# Substitutions in a minibinder for phosphoglycolate phosphatase

The target was phosphoglycolate phosphatase from Gammaproteobacteria.

Target sequence: MNIKQIDLTGVKGVIFDLDGTLVESSLNFTKMRDDVGCPHDQDILTFVDALSCVRTKANAHNAILRHELEDAQNAKWLEIGKAMIEKVQAHNLPMAIVTRNCRQATAIKVANNGIPIDYVLTREDAPAKPDPTALLMVANTWQLQPEDCLYVGDFIYDQQAAENAGMKWFLV

Starting binder: RRYRRAIRRVRRVLRVALKAIRFHLKRLREERAALDADGDNDDDVALYRARERNLRKNIRRTRRQMRRYRRYLRRLLRAAR

Predicted starting complex, target first:
């Protein structure tokens, strides 16, 4: 069995996505899109952000939150995520999480699994990936150049965000 | 010019901070509007106020960072003259 390994050569800080990278995710995006009236071929966060009616937008955010909280209750470590964190720890590099998930669900997942990362940016902190702002906020906090950072995720939005930030990337 | 790289880096930090604070202010306006529209539901009010508190904390932290970096930028520009 081959295990994918991250390459830490020249890396001075590592940023992880959460869902699908560090922990499993059972989010039903089809159901979530249906609940907020989002077409199935559109990004749900972009769709909700574009809503003009305050009550409709608030209801959509609350529906998304409900799905995220339900998923968070029993989400477990992914073996590859645990292995990657252990490798980064062995190199004494700073770590952060950048996720499209909400703060409350993220906190549950981090606490329930004992994920040893204190620096976490969530949907509430910056425009959602593939926007690079959250990644660049982390690099700025670490006082690192973007090219010295590695972003680890599992989806095209993660690769795009890292490229937009000028960072190295790895998809699991 | 020996300060050009440092000045470019500081300007990038400030641009990123500005984008973040614009985002936080937009979200704060949305949370306030949602509270006004839905203020009779006690469970929803608590949720909106919790998110509002976190946004205000983010705004305060980002403003402090911007002030520090603006002062540093002014020093760099004077030294580069």
């Amino acid at each position: 069995m081959n295990i994918k390994q991250i390459d830490l050569t020249g890396v001075k800080g590592v940023i992880f996505d959460l869902d699908g990278t560090l922990v499993e995710s059972s989010l039903n995006f089809t159901k979530m899109r249906d609940d907020v009236g989002c077409p199935h071929d559109q990004d749900i966060l972009t769709f909700v952000d574009a809503l003009s009616c305050v009550r409709t937008k608030a209801n959509a955010h609350n529906a998304i939150l409900r799905h995220e909280l339900e998923d968070a209750q029993n989400a477990k470590w992914l073996e590859i995520g645990k292995a990657m964190i252990e490798k980064v720890q062995a190199h004494n590099l700073p770590m952060a999480i950048v996720t499209r998930n909400c703060r409350q669900a993220t906190a549950i997942k981090v606490a329930n699994n004992g994920i040893p990362i204190d620096y976490v940016l969530t949907r509430e902190d910056a425009p959602a990936k593939p926007d690079p702002t959250a990644l660049l906020m982390v690099a700025n906090t670490w006082q690192l150049q973007p090219e010295d950072c590695l972003y680890v995720g599992d989806f095209i939005y993660d690769q795009q965000a890292a490229e937009n930030a000028g960072m190295k990337w790895f998809l699991v | 010019r020996r300060y050009r790289r440092a000045i470019r880096r500081v300007r990038r930090v400030l641009r990123v901070a500005l984008k973040a604070i614009r985002f936080h202010l937009k979200r704060l306006r949305e949370e306030r509007a949602a509270l006004d529209a839905d203020g009779d539901n006690d469970d929803d009010v608590a949720l909106y106020r919790a998110r509002e508190r976190n946004l205000r904390k983010n705004i305060r932290r980002t403003r402090r960072q911007m002030r520090r970096y603006r002062r540093y930028l002014r020093r760099l520009l004077r030294a580069a003259r």

Every structure and every effect on binding described here was computed, not measured.

## Nonpolar contacts along the binder's helices

The first design carried F23V in binder helix 1, where the phenylalanine lay against the target loop residues D125, A126 and P127. It scored far below the starting binder, which remained the reference, the best design so far and the basis for the next. The variant could not be placed reliably on the target. Valine is hydrophobic too, but it probably lacked the reach and broad face with which an aromatic ring can cover a loop.

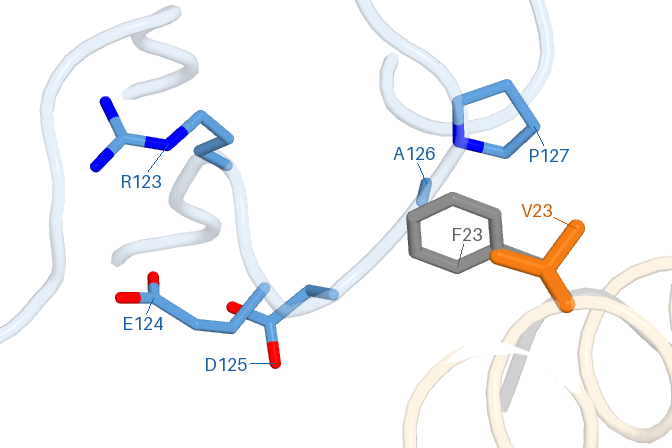
F23V, laid onto the earlier design's pose beside target residues R123 to P127, with the old side chain in gray, the new one in orange and the target's residues in blue. Only one of the repeated predictions is pictured each time, with dashes for its possible hydrogen bonds; some don't hold up in repeat predictions, and the text doesn't count them.

V16A/Y48H changed both helices. Binder V16, in helix 1, rested on the target's L136 and M137, while Y48, in helix 2, formed a hydrogen bond with target N62. The pair was predicted to be severely damaging and was dropped. No dependable binding mode emerged. Alanine would cover less of the nonpolar patch, and histidine might not reach as far as the tyrosine hydroxyl, but either substitution or both could have been responsible.

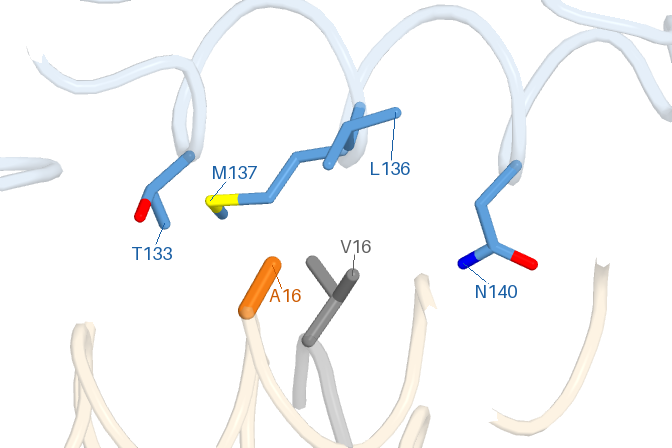
V16A with target residues T133, L136, M137 and N140.

In helix 2, L47R replaced a leucine that leaned on the target's L65. This design underperformed the reference in silico and was set aside. The arginine only grazed target N62 and L65, suggesting that a flexible, charged side chain was a poor replacement for a hydrophobic contact between leucines.

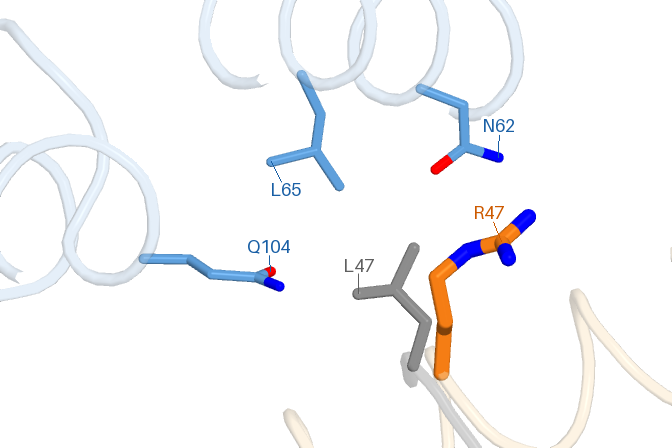
L47R near target residues N62, L65 and Q104.

## The target surface around V54 and K57

E30L/A37D altered the later turns of helix 1. Binder E30 formed a salt bridge with target K57 while lying near the similarly charged D49, and the backbone of binder A37 was hydrogen-bonded to target R55. The combination was computed to be highly unfavorable, so the reference stood. The new leucine touched target V54, K57, A58 and H61, the aspartate lay against R55 without the backbone bond, and binder R51 gained a hydrogen bond to target N62. The added contacts may not have repaid the lost polar ones, although this design alone could not separate the substitutions.

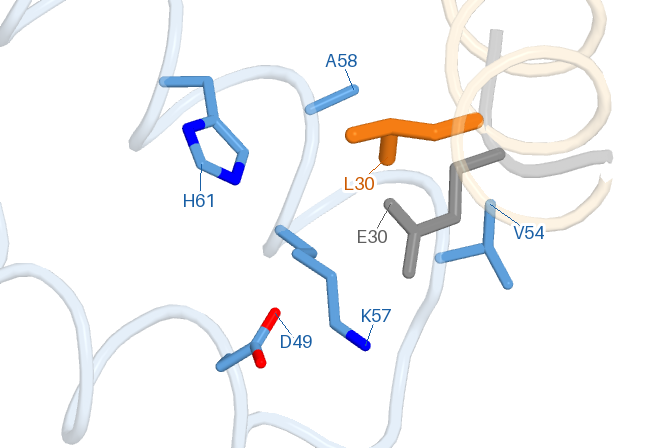
E30L among target residues D49, V54, K57, A58 and H61.

Between those positions, A33K put a lysine in place of an alanine that sat against target V54. It scored far below the reference and was discarded. The lysine still touched V54, so the contacts did not explain the drop. One possibility is that a long, charged side chain was hard to accommodate where a methyl group had met a nonpolar surface.

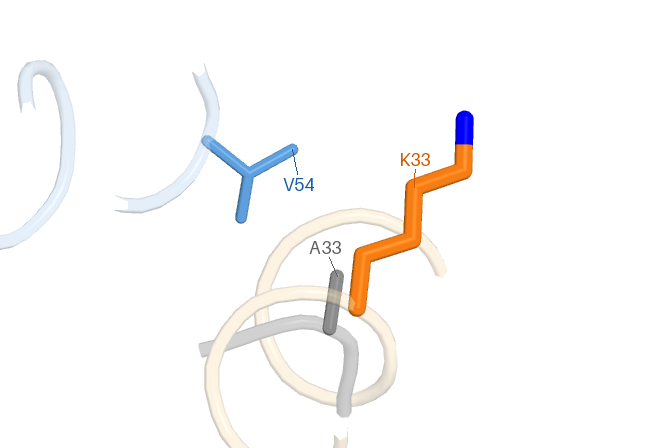
A33K beside target residue V54.

## Contacts with the target's M137, P146 and L65

The next design combined A20S/R27Y in helix 1. Binder A20 was nestled against target M137, whereas R27 made only glancing contact with target D49 and H61. Together the substitutions were predicted to be very damaging, and neither was kept. The modelled complex was too uncertain for new contacts to be read. A hydroxyl beside methionine, a bulky ring at position 27, or both might have disturbed the fit.

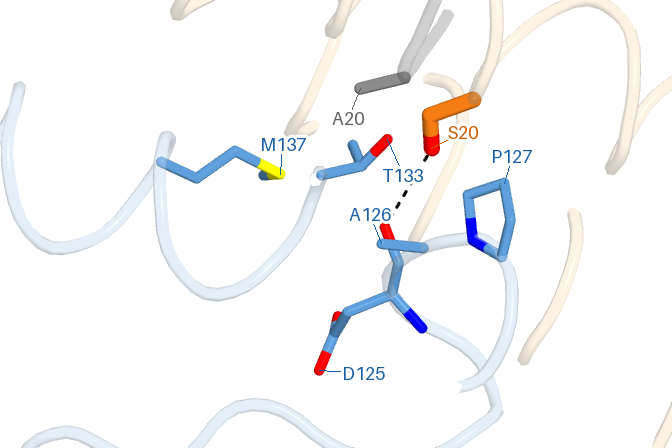
A20S with target residues D125, A126, P127, T133 and M137.

R12Q/D38E involved binder R12, which lay on target P146 from helix 1, and the binder loop residue D38, which formed a salt bridge with target R55. The design scored below the reference and was not carried forward. Q12 found no lasting partner, E38 merely brushed target N59, and binder L47 lost its contact with target L65. Any of these losses could have contributed. Keeping the negative charge at position 38 was not enough to keep the salt bridge in this design.

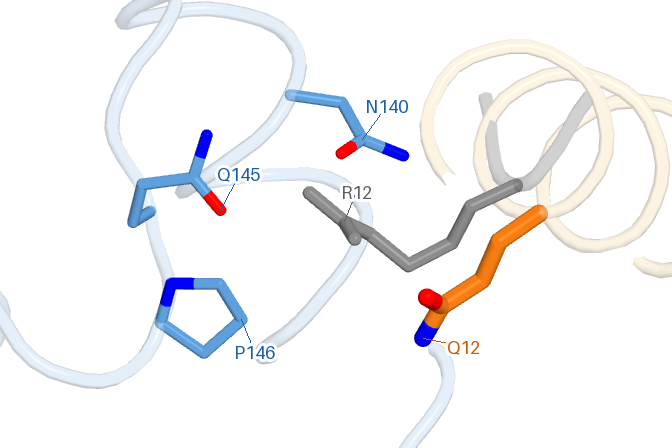
R12Q near target residues N140, Q145 and P146.

L47V returned to the helix 2 leucine that touched target L65, this time with a smaller hydrophobic residue. The change was computed to be unfavorable, and leucine stayed. Valine made no persistent contact with the target. Taken with L47R, this suggested that the position needed both nonpolar character and enough length to reach L65.

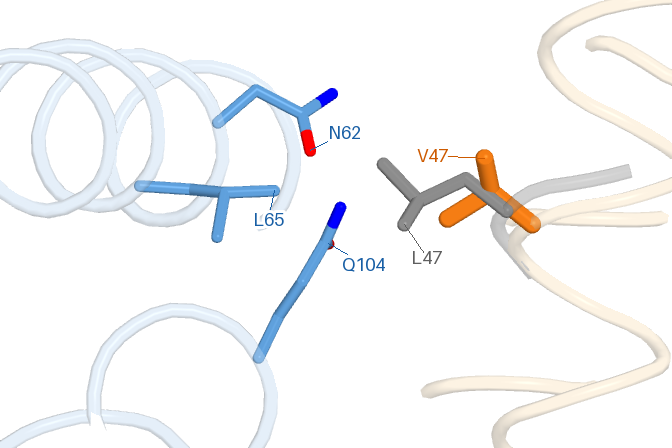
L47V with target residues N62, L65 and Q104.

## The central turns of the binder's helices

L18R placed a charge at a helix 1 position where leucine had no regular contact with the target. It was predicted to be tolerated, scoring about level with the reference, which was retained. The arginine likewise found no partner, although binder Y48 gained a contact with target A58. Position 18 probably mattered little because it lay outside the binding surface.

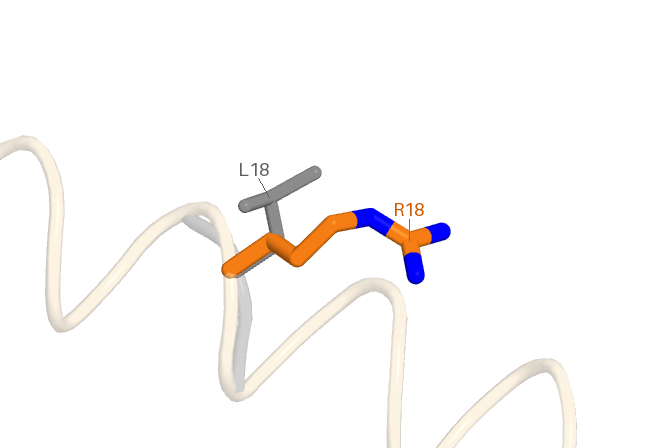
L18R, with no target residue close enough to be drawn.

R27L exchanged the helix 1 arginine that skimmed target D49 and H61 for a leucine. This design outperformed the reference in silico and took its place. The leucine settled against target E124. Although glutamate ends in a charge, its methylene groups offer a surface for nonpolar contact, and a compact leucine may have used that surface better than the loosely engaged arginine. Tyrosine had been tried here only alongside A20S, so its own effect remained unknown.

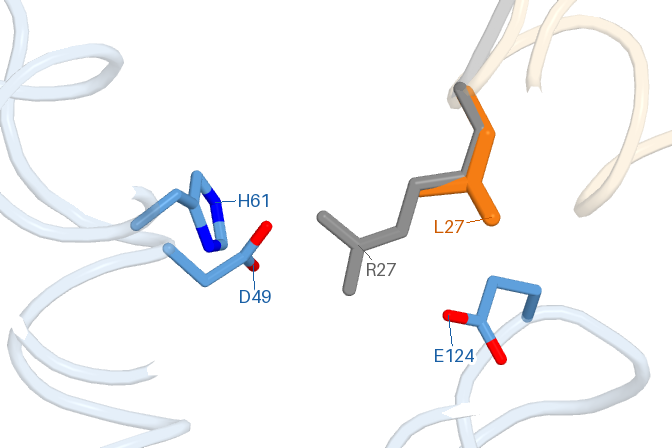
R27L with target residues D49, H61 and E124.

With L27 in place, E52I replaced a helix 2 glutamate that had no stable contact with the target. The substitution was predicted to be advantageous and joined R27L in the reference. Isoleucine did not engage the target either, while the distant binder R12 traded its contact with target P146 for a hydrogen bond to the backbone of L144. These contacts offered no clear explanation, though an effect on the binder's own structure was possible.

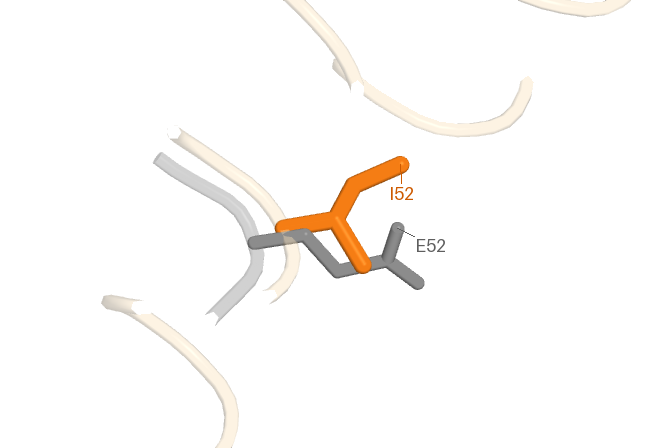
E52I, with no target residue near enough to be shown.

## Around the target's R103 and R55

N54D introduced a negative charge in helix 2, where the asparagine rested against target R103. The design scored about the same as the reference and was not adopted. The aspartate formed a salt bridge with R103, but hydrogen bonds disappeared between binder R12 and target N140 and the L144 backbone, and between binder N58 and target D125. The local gain may have been cancelled by those losses.

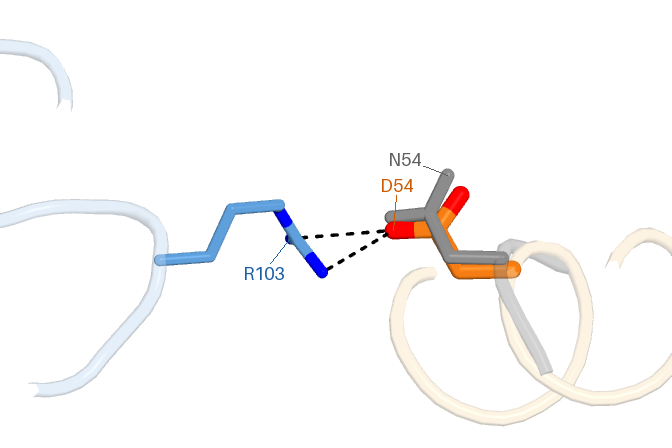
N54D beside target residue R103.

A turn earlier in helix 2, R51E reversed the charge of an arginine that lightly touched target N62 and L65. The reversal was predicted to be tolerated but brought no advantage, so the reference was unchanged. The glutamate formed a salt bridge with target R103 while also approaching the negative E124, and binder R12 lost its hydrogen bond to the target's L144 backbone. Attraction and repulsion plausibly came close to balancing on this surface of mixed charge.

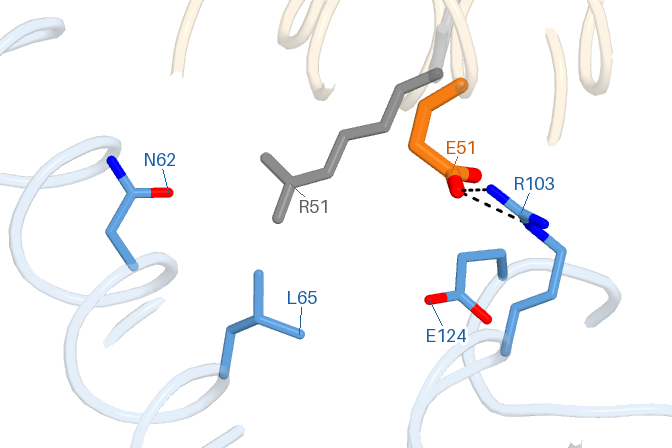
R51E among target residues N62, L65, R103 and E124.

R51S shortened the same arginine, with its faint contacts to target N62 and L65, to a serine. This design underperformed in silico, and R51 was kept. Serine had no sustained contact with the target. Since glutamate had been tolerated, the loss of positive charge alone was an unlikely cause. Serine's short reach or its weaker tendency to form a helix would fit both results better.

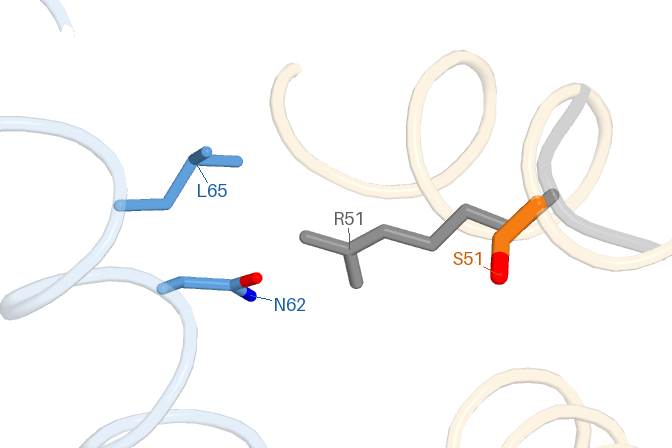
R51S near target residues N62 and L65.

R9F/N58K paired a substitution in each helix. Binder R9, in helix 1, had no consistent target partner, and N58, in helix 2, was hydrogen-bonded to target D125. The pair was computed to be favorable, and this design became the reference. F9 lay against target N140 and Q143, and K58 formed a salt bridge with D125 despite the nearby positive charge of target R103. Binder R12 regained its contact with target P146 and lost a hydrogen bond to Q145. The added aromatic surface, the new charge pair, or both could have helped, as neither substitution was tried alone.

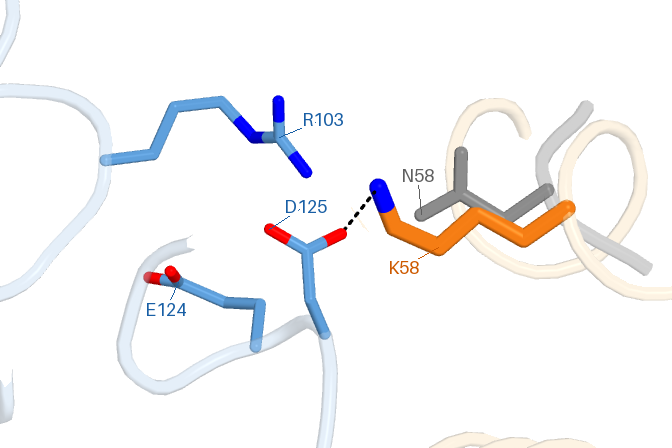
N58K with target residues R103, E124 and D125.

A37D was then made by itself at the end of helix 1, where the alanine backbone was hydrogen-bonded to target R55. It scored roughly level with the reference and was left out. The aspartate touched target V54 and R55 and formed a salt bridge with R55 in place of the backbone bond, apparently an even exchange. This pointed to E30L as the likelier source of the predicted damage in E30L/A37D, although the binder had since changed at other positions.

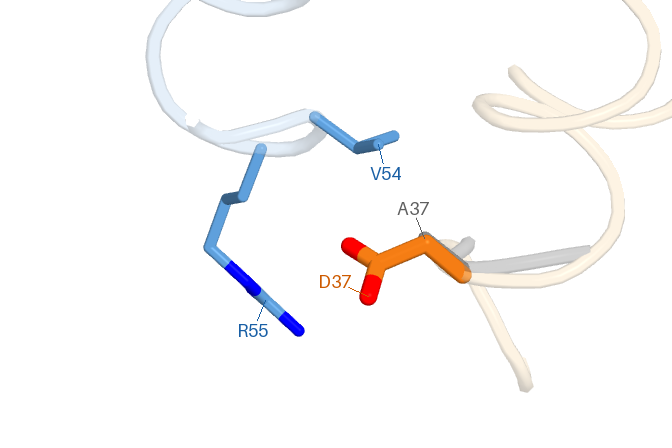
A37D beside target residues V54 and R55.

## The interface as a whole

The best design carried R9F/R27L/E52I/N58K. It scored far above the starting binder, and its interface was predicted with confidence.

Final binder: RRYRRAIRFVRRVLRVALKAIRFHLKLLREERAALDADGDNDDDVALYRARIRNLRKKIRRTRRQMRRYRRYLRRLLRAAR

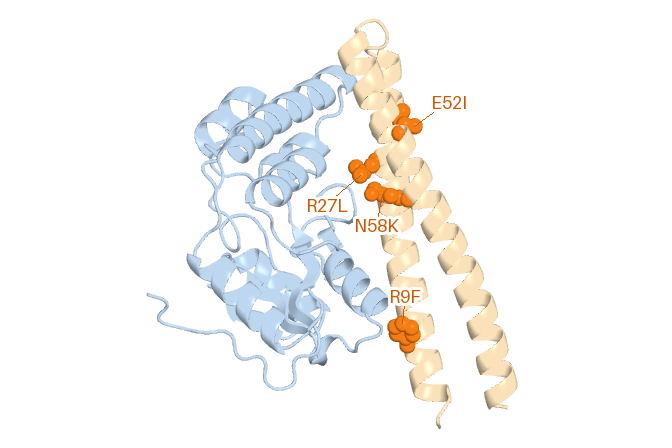
The whole final complex, with the target in pale blue, the binder in pale orange and the side chains that differ from the start as orange spheres.

The predictions favored an interface carried mainly by binder helix 1. At its center, they preferred a large aromatic residue at position 23 over the target's E124 to P127 loop, with leucine at 27 against E124. Small nonpolar residues, binder V16 and A20, met the target's L136 and M137 patch, though they were changed only in pairs with other positions. Binder F9, R12 and V13 covered the target from N140 to P146, and toward the other end alanine was strongly preferred to lysine at position 33, against target V54.

The favored design also matched charges, pairing binder K19, K26, E30 and K58 with target D131, D49, K57 and D125, respectively, while binder H24 was hydrogen-bonded to the D125 backbone. In helix 2, the predictions preferred leucine at 47, arginine or glutamate over serine at 51, and isoleucine over glutamate at 52, even though none of these positions was among the final model's firm contacts.

The predictions argued against shrinking binder F23 or L47, putting long charged residues at positions 33 or 47 and, less certainly, giving up the E30 salt bridge. They gave no reward for a new salt bridge at position 37, 51 or 54, where each came with a lost hydrogen bond. What they favored was adding contacts while preserving the close fit of helix 1.